# Stepwise changes to a minibinder against an iron-containing alcohol dehydrogenase

The target was an iron-containing alcohol dehydrogenase from Enterobacteriaceae.

Target sequence: MLKVIQSPAKYLQGPDASTLFGQYAKNLADSFFVIADDFVMKLAGEKVLNGLHSHDISCHAERFNGECSHVEINRLIAILKKHGCRGVVGIGGGKTLDTAKAIGYYQKLPVVVIPTIASTDAPTSALSVIYTEAGEFEEYLIYPKNPDMVVMKKKKKKKKKKKRQIKKK

Starting binder sequence: GKKNFFENEEIILDVDEEEIKEFRKKLKKALKKYAPKAKMKLKKLKDGYEIFVTKIEFDYLEDKLAFDKALFKELVKLSQ

Structure prediction before any mutation:
Amino acid sequence: MLKVIQSPAKYLQGPDASTLFGQYAKNLADSFFVIADDFVMKLAGEKVLNGLHSHDISCHAERFNGECSHVEINRLIAILKKHGCRGVVGIGGGKTLDTAKAIGYYQKLPVVVIPTIASTDAPTSALSVIYTEAGEFEEYLIYPKNPDMVVMKKKKKKKKKKKRQIKKK
Amino acid sequence: GKKNFFENEEIILDVDEEEIKEFRKKLKKALKKYAPKAKMKLKKLKDGYEIFVTKIEFDYLEDKLAFDKALFKELVKLSQ
Repeated sequence: MLKVIQSPAKYLQGPDASTLFGQYAKNLADSFFVIADDFVMKLAGEKVLNGLHSHDISCHAERFNGECSHVEINRLIAILKKHGCRGVVGIGGGKTLDTAKAIGYYQKLPVVVIPTIASTDAPTSALSVIYTEAGEFEEYLIYPKNPDMVVMKKKKKKKKKKKRQIKKK
Repeated sequence: GKKNFFENEEIILDVDEEEIKEFRKKLKKALKKYAPKAKMKLKKLKDGYEIFVTKIEFDYLEDKLAFDKALFKELVKLSQ
């Protein structure tokens, strides 16, 4: 009976997730290829890049074009190779995360996923849905392991509110 | 086909005591259902909690996927 043994997957969640990520990212790679669409890069990606830089981890960010297709995956892989990155980060929704997982699978690199949108599916799973450039379903890629790290932002805790007092009637 | 899957999970959460009690309860329930041999350790941190789960074993990919989905669902609840 074949057994598959994986190193621990790591789930990191907190209000300072980009700083916490930098602390643990060194255990995965000394450099990262980071993908997100333009909107997500501006809103969330800059904090992630700054968190990596504050831990002396080099990175190269690229715009994800919006479709998890073999054409886009191959385009991004060529850029990754040019810059010699040793890990992959996807920031965003399911298609961005699926693309990061595919890149890491093909390049045999560690994968970090940073979901920005809640989903009914498990975007952190060992699966990507591949589409044609026209947006039509093409295939599933099923991977031997989950992403190496999942990082989730949480709004900062507020002090607990005082308990409601029961008013006399 | 059948494959055996092994996992260890390290989960680091910046949550309060009420939140960790609920999450731990839900995680234990999922482990009993899908990976009953798993062992859980909870450690309080300066700013939250660390959960280390070892000996997570599945016989089938679909059980692994179902557990992963259940865990992610509980993590999403905490992000709100």

All structures and binding effects described here were computed, and none was measured.

## Step 1: Glu19Ala

Under Glu19Ala, the predicted affinity of the binder moved downward. Glu19, in the binder's first helix, had formed a salt bridge with target Lys154. Alanine has neither the charge nor the reach to do this, which probably explained the loss, although the variant could not be placed reliably on the target. The starting design remained the current lead.

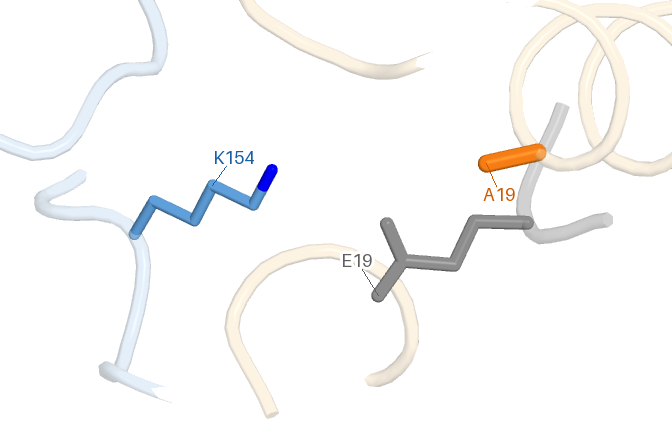
Glu19Ala beside target Lys154, with the old side chain in gray, the new one in orange and the target in blue. The close-ups each come from a single predicted structure, whose polar contacts are dashed; the discussion ignores those that don't recur across predictions.

## Step 2: Asn8Glu

Following Asn8Glu, the modelled complex showed improved binding. In the binder's first strand, Asn8 had rested against target Pro8 and shared a backbone hydrogen bond with target Ala9, whereas glutamate only grazed these residues. Elsewhere, binder Asp14 gained a backbone hydrogen bond to target Lys154, while binder Phe6 and Val15 lost contact with target Val4 and Lys154, respectively. These mixed shifts did not explain the improvement. The change was carried forward.

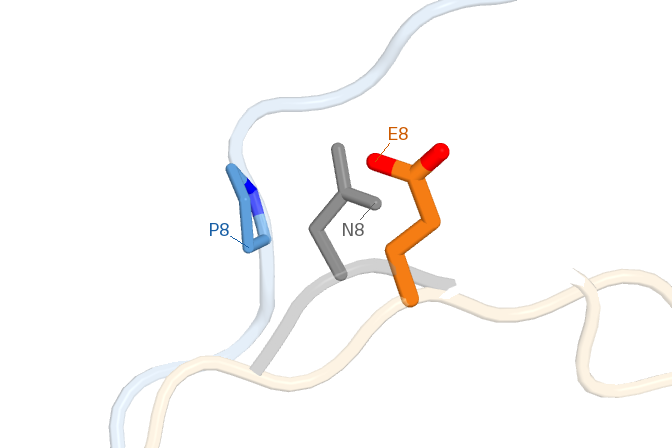
Asn8Glu next to target Pro8.

## Step 3: Leu71Val+Phe72Ser

According to the prediction, the Leu71Val+Phe72Ser variant bound the target far worse than the current lead. Both positions lay in the binder's second helix, where Leu71 had leaned on target Tyr11 and Phe72 had nestled among target Pro115, Ala122, Pro123, Thr124 and Met152. Valine made no lasting contact, and serine reached only target Ala122.

The smaller side chains probably left this largely nonpolar surface poorly covered, and a new hydrogen bond from binder Glu7 to target Asn146 did not compensate. The cost could not be divided between the two changes, and both were discarded.

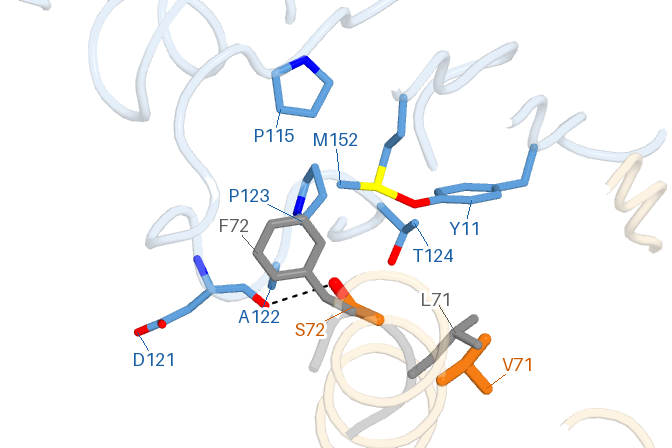
Leu71Val+Phe72Ser with target Tyr11, Pro115, Ala122, Pro123, Thr124 and Met152.

## Step 4: Glu9Ile

Under Glu9Ile, the computed affinity rose. Glu9, in the binder's first strand, had made only glancing contact with target Pro8, Ala9, Tyr11 and Asn146. Isoleucine settled against target Tyr11. Its branched, nonpolar side chain suits both a strand and the face of an aromatic ring, and either property may have helped. Binder Val15 also regained contact with target Lys154, while binder Asp14 lost its backbone hydrogen bond to that residue. This variant became the current lead.

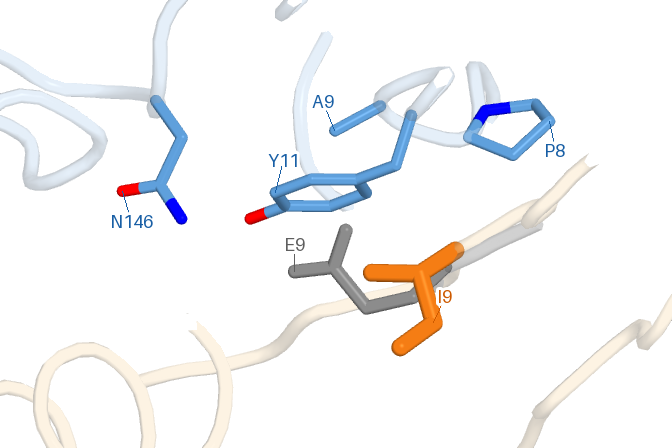
Glu9Ile among target Pro8, Ala9, Tyr11 and Asn146.

## Step 5: Glu10Met

Following Glu10Met, the complex showed impaired binding in the prediction. Binder Glu10 had paired its backbone with target Ala9 and Tyr11 while its side chain formed a salt bridge with target Lys10. Methionine preserved the backbone hydrogen bonds and lay against the lysine, but offered no opposing charge. The salt bridge therefore appeared to be worth more than nonpolar contact at this strand position, and Glu10 was retained.

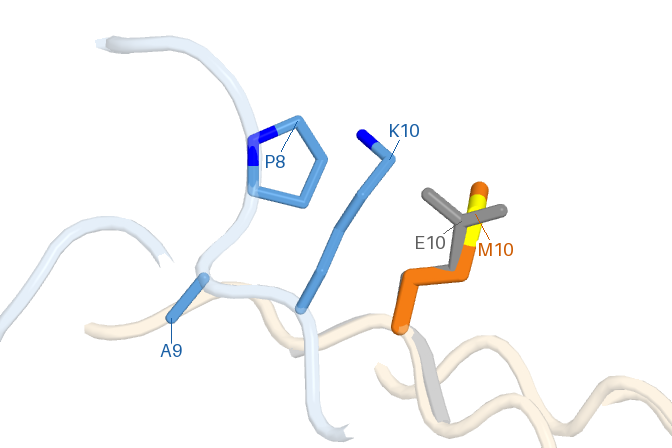
Glu10Met alongside target Pro8, Ala9 and Lys10.

## Step 6: Leu75Val

The Leu75Val variant was predicted to bind about as well as the current lead. Leu75, in the binder's second helix, had touched target Tyr11 and Met152 and made a backbone hydrogen bond to target Gln13. Valine touched the same residues without that bond.

Elsewhere, binder Asp14 gained backbone hydrogen bonds to target Gln13 and Lys154, binder Glu19 gained a salt bridge with target Lys157, and binder Val15 lost contact with target Lys154. A smaller nonpolar side chain seemed adequate here but brought no net advantage, so Leu75 stayed.

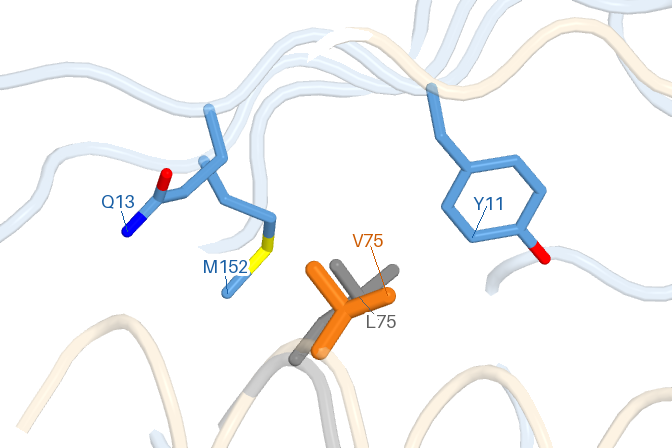
Leu75Val with target Tyr11, Gln13 and Met152.

## Step 7: Glu8Met

Under Glu8Met, the predicted affinity hardly moved. In the model of the current lead, binder Glu8 lay against target Pro8 and shared a backbone hydrogen bond with target Ala9, and methionine did the same. Neither interaction requires a charged side chain, which suggested that the earlier benefit of replacing asparagine did not depend on negative charge. Glu8 was kept.

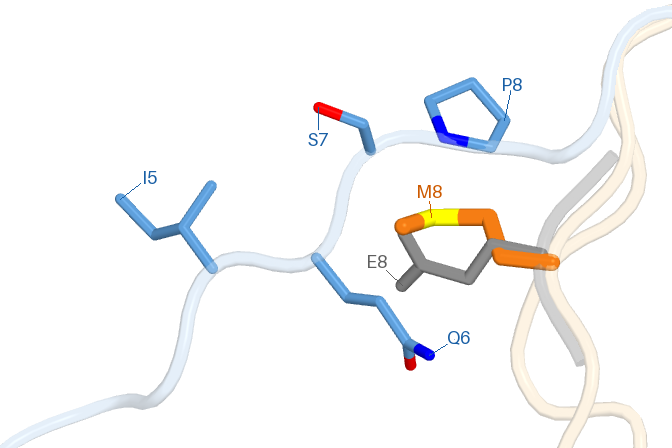
Glu8Met near target Ile5, Gln6, Ser7 and Pro8.

## Step 8: Phe72Leu

Following Phe72Leu, the modelled complex showed severely impaired binding. The ring of binder Phe72 had spanned target Pro115, Pro123, Thr124 and Met152, of which leucine reached only Pro123 and Met152. Because leucine is also hydrophobic, the result suggested that this site needed the size and flat shape of an aromatic ring. It also showed that altering position 72 alone could cause a large loss, though it left the role of Leu71Val in step 3 unresolved. The change was rejected.

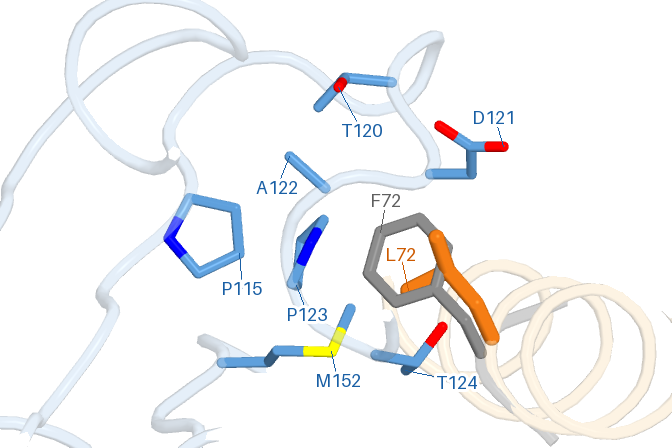
Phe72Leu amid target Pro115, Thr120 through Thr124, and Met152.

## Step 9: Asp16Glu+Lys64Arg

According to the prediction, the Asp16Glu+Lys64Arg variant bound worse than the current lead. At binder loop position 16, either acid merely brushed target Lys157. In the binder's second helix, arginine kept the hydrogen bond that Lys64 had made to target Asn146 and added another to the backbone of target Tyr143. The contacts thus gave no clear reason for the decline, and neither change could be singled out. Both were dropped.

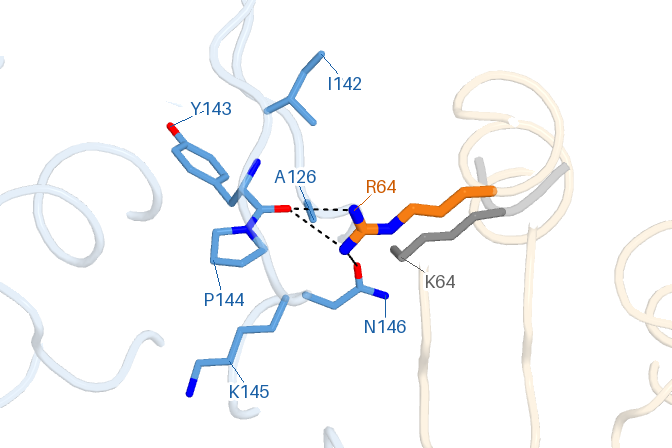
Lys64Arg with target Ala126 and Ile142 through Asn146.

## Step 10: Lys64Tyr

Under Lys64Tyr, the expected affinity fell. The tyrosine maintained the hydrogen bond to target Asn146, lay against target Ser125 and Ala126, and bonded to the backbone of the latter. Binder Asp68 exchanged its hydrogen bond with target Asn146 for bonds to target Thr124 and the backbone of target Ser125, while binder Ser79 gained a bond to the backbone of target Lys153.

Redirecting Asp68 may have carried a cost, and new hydrogen bonds need not help when they replace bonds to water. Lys64 remained in the current lead.

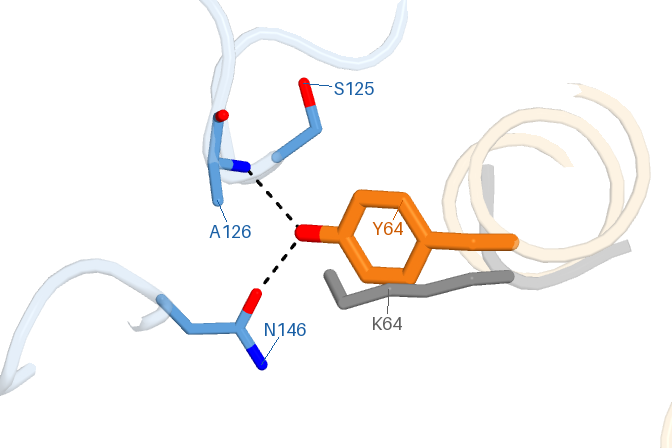
Lys64Tyr beside target Ser125, Ala126 and Asn146.

## Step 11: Asp14Gln+Phe72Tyr

Following Asp14Gln+Phe72Tyr, the complex showed greatly improved predicted binding. In the loop after the binder's first strand, Gln14 preserved the backbone pairing with target Gln13 and the contact with target Pro15, and also reached target Gly14. Binder Tyr72 stayed against target Pro123, Thr124 and Met152 but traded contact with target Pro115 for Ala122.

Further away, binder Phe6 met target Lys3, binder Glu19 formed a salt bridge with target Lys157, and binder Leu78 made a backbone hydrogen bond to target Lys154. Tyrosine retained the ring that serine and leucine had lacked, consistent with a preference for an aromatic side chain. Neither change was tested alone, however, so the credit belonged to the pair, and both entered the current lead.

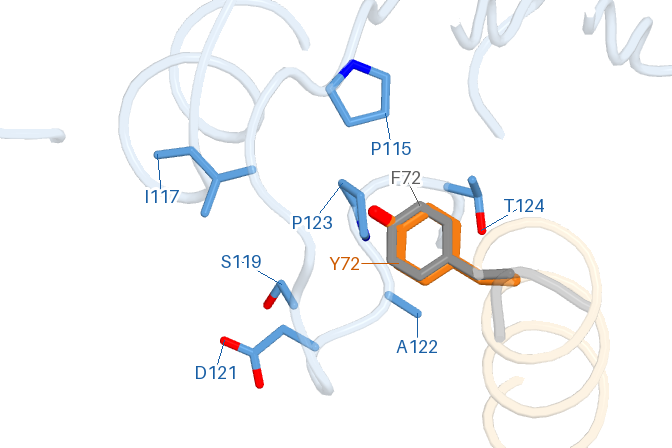
Phe72Tyr among target Pro115, Ile117, Ser119 and Asp121 through Thr124.

## Step 12: Glu7Pro

The Glu7Pro variant was computed to bind worse than the current lead. Glu7, in the binder's first strand, had only skimmed target Asn146, and proline made similarly faint contact with target Gln6. The clearer losses lay elsewhere: binder Phe6 parted from target Lys3, and binder Lys69 and Tyr72 from target Ala122. Proline restricts the backbone and lacks an amide hydrogen, so it may have distorted the strand and shifted how the binder sat. It was not adopted.

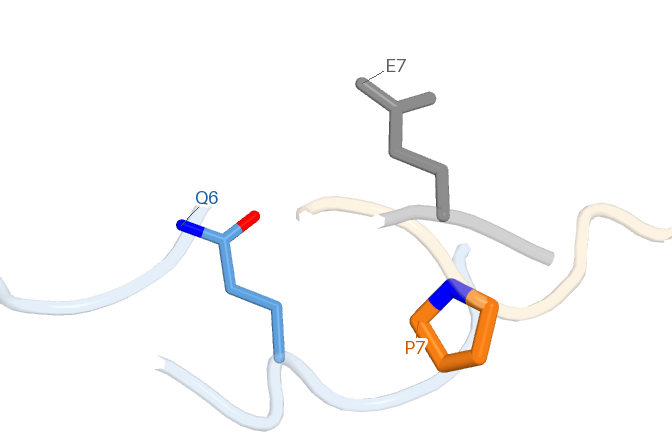
Glu7Pro near target Gln6, with the old binder superimposed on the new pose.

## Step 13: Lys2Arg

Under Lys2Arg, the modelled affinity stayed about level. Lys2, in the loop at the binder's amino terminus, had made marginal contact with target Met1, and arginine found no consistent partner. Exchanging one positive side chain for another at the fringe of the interface apparently mattered little. The current lead kept Lys2.

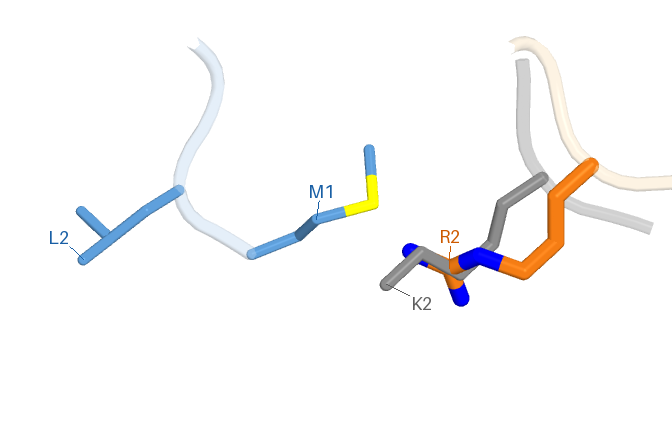
Lys2Arg with target Met1 and Leu2.

## Step 14: Glu7Gln

Following Glu7Gln, predicted binding was essentially unchanged. Like the glutamate it replaced, glutamine made only light contact with target Asn146. The charge at binder position 7 thus seemed dispensable, supporting the inference that proline had done its harm through the backbone. Glu7 was left in place.

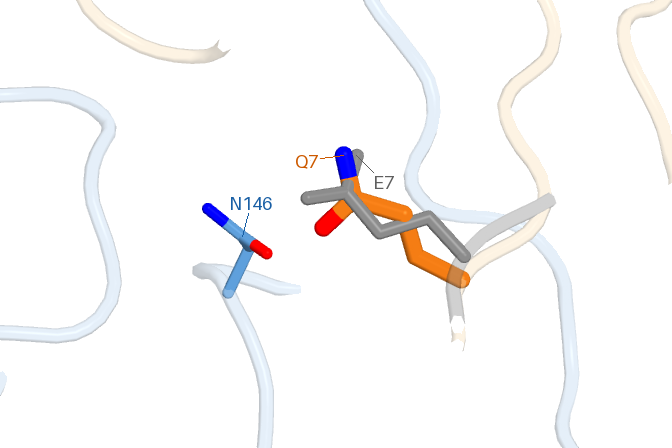
Glu7Gln next to target Asn146.

## Step 15: Asp68Leu

According to the prediction, the Asp68Leu variant bound worse than the current lead. Asp68, in the binder's second helix, had formed a hydrogen bond with target Asn146. The leucine side chain could not make this bond and only grazed target Tyr11, Thr124 and Asn146. Binder Lys69 and Tyr72 also lost contact with target Ala122. A polar interaction had apparently been given up without a snug nonpolar fit in return, and Asp68 was retained.

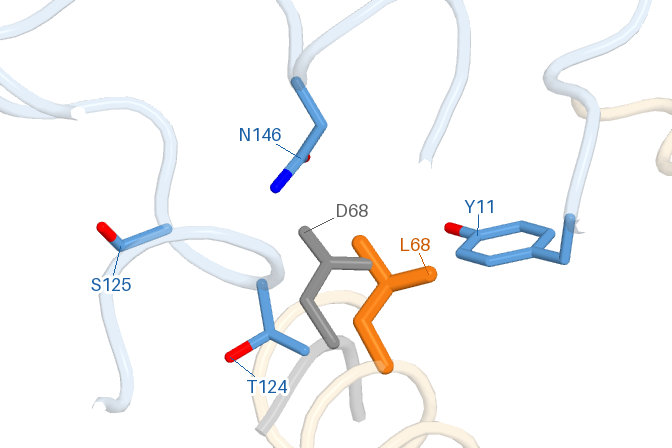
Asp68Leu with target Tyr11, Thr124, Ser125 and Asn146.

## The resulting design

The best design carried Asn8Glu+Glu9Ile+Asp14Gln+Phe72Tyr. It was predicted to bind far better than the starting design, and its interface was modelled with confidence.

Final binder sequence: GKKNFFEEIEIILQVDEEEIKEFRKKLKKALKKYAPKAKMKLKKLKDGYEIFVTKIEFDYLEDKLAFDKALYKELVKLSQ

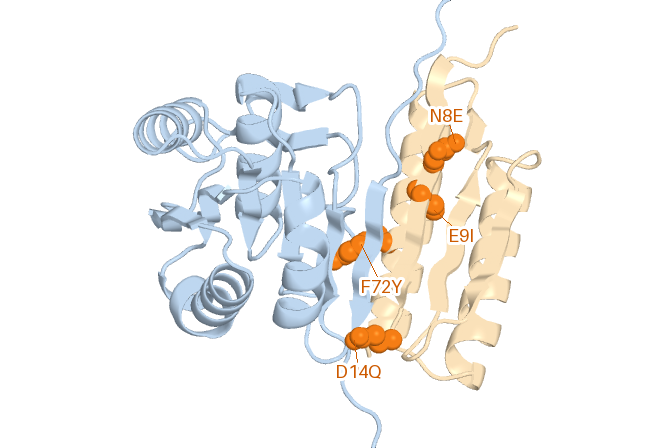
The whole final complex, with the target in pale blue, the binder in pale orange and the side chains that differ from the start as orange spheres.

## What the target wanted from a binder

The predictions favored a binder whose backbone at positions 8, 10, 12 and 14 paired with target Ala9, Tyr11 and Gln13. Along this stretch, they preferred isoleucine to glutamate at position 9, beside target Tyr11, and glutamate to methionine at position 10, opposite target Lys10. Position 8 accepted glutamate or methionine, and position 7 glutamate or glutamine. In the first helix, they favored an acid at position 19, facing target Lys154 and Lys157.

On the binder's second helix, they strongly favored an aromatic ring at position 72, against target Pro123, Thr124 and Met152, with the best result coming from Tyr72 together with Gln14. Nonpolar side chains at binder positions 71 and 75 covered target Tyr11, and either leucine or valine served at 75. Binder Lys64 and Asp68, both hydrogen-bonded to target Asn146, were best left as they were.

The predictions argued against removing the ring at binder position 72, replacing the acids at 10, 19 or 68 with nonpolar residues, and placing proline at 7. They also disfavored both variants with a bulkier residue at 64, despite the added contacts.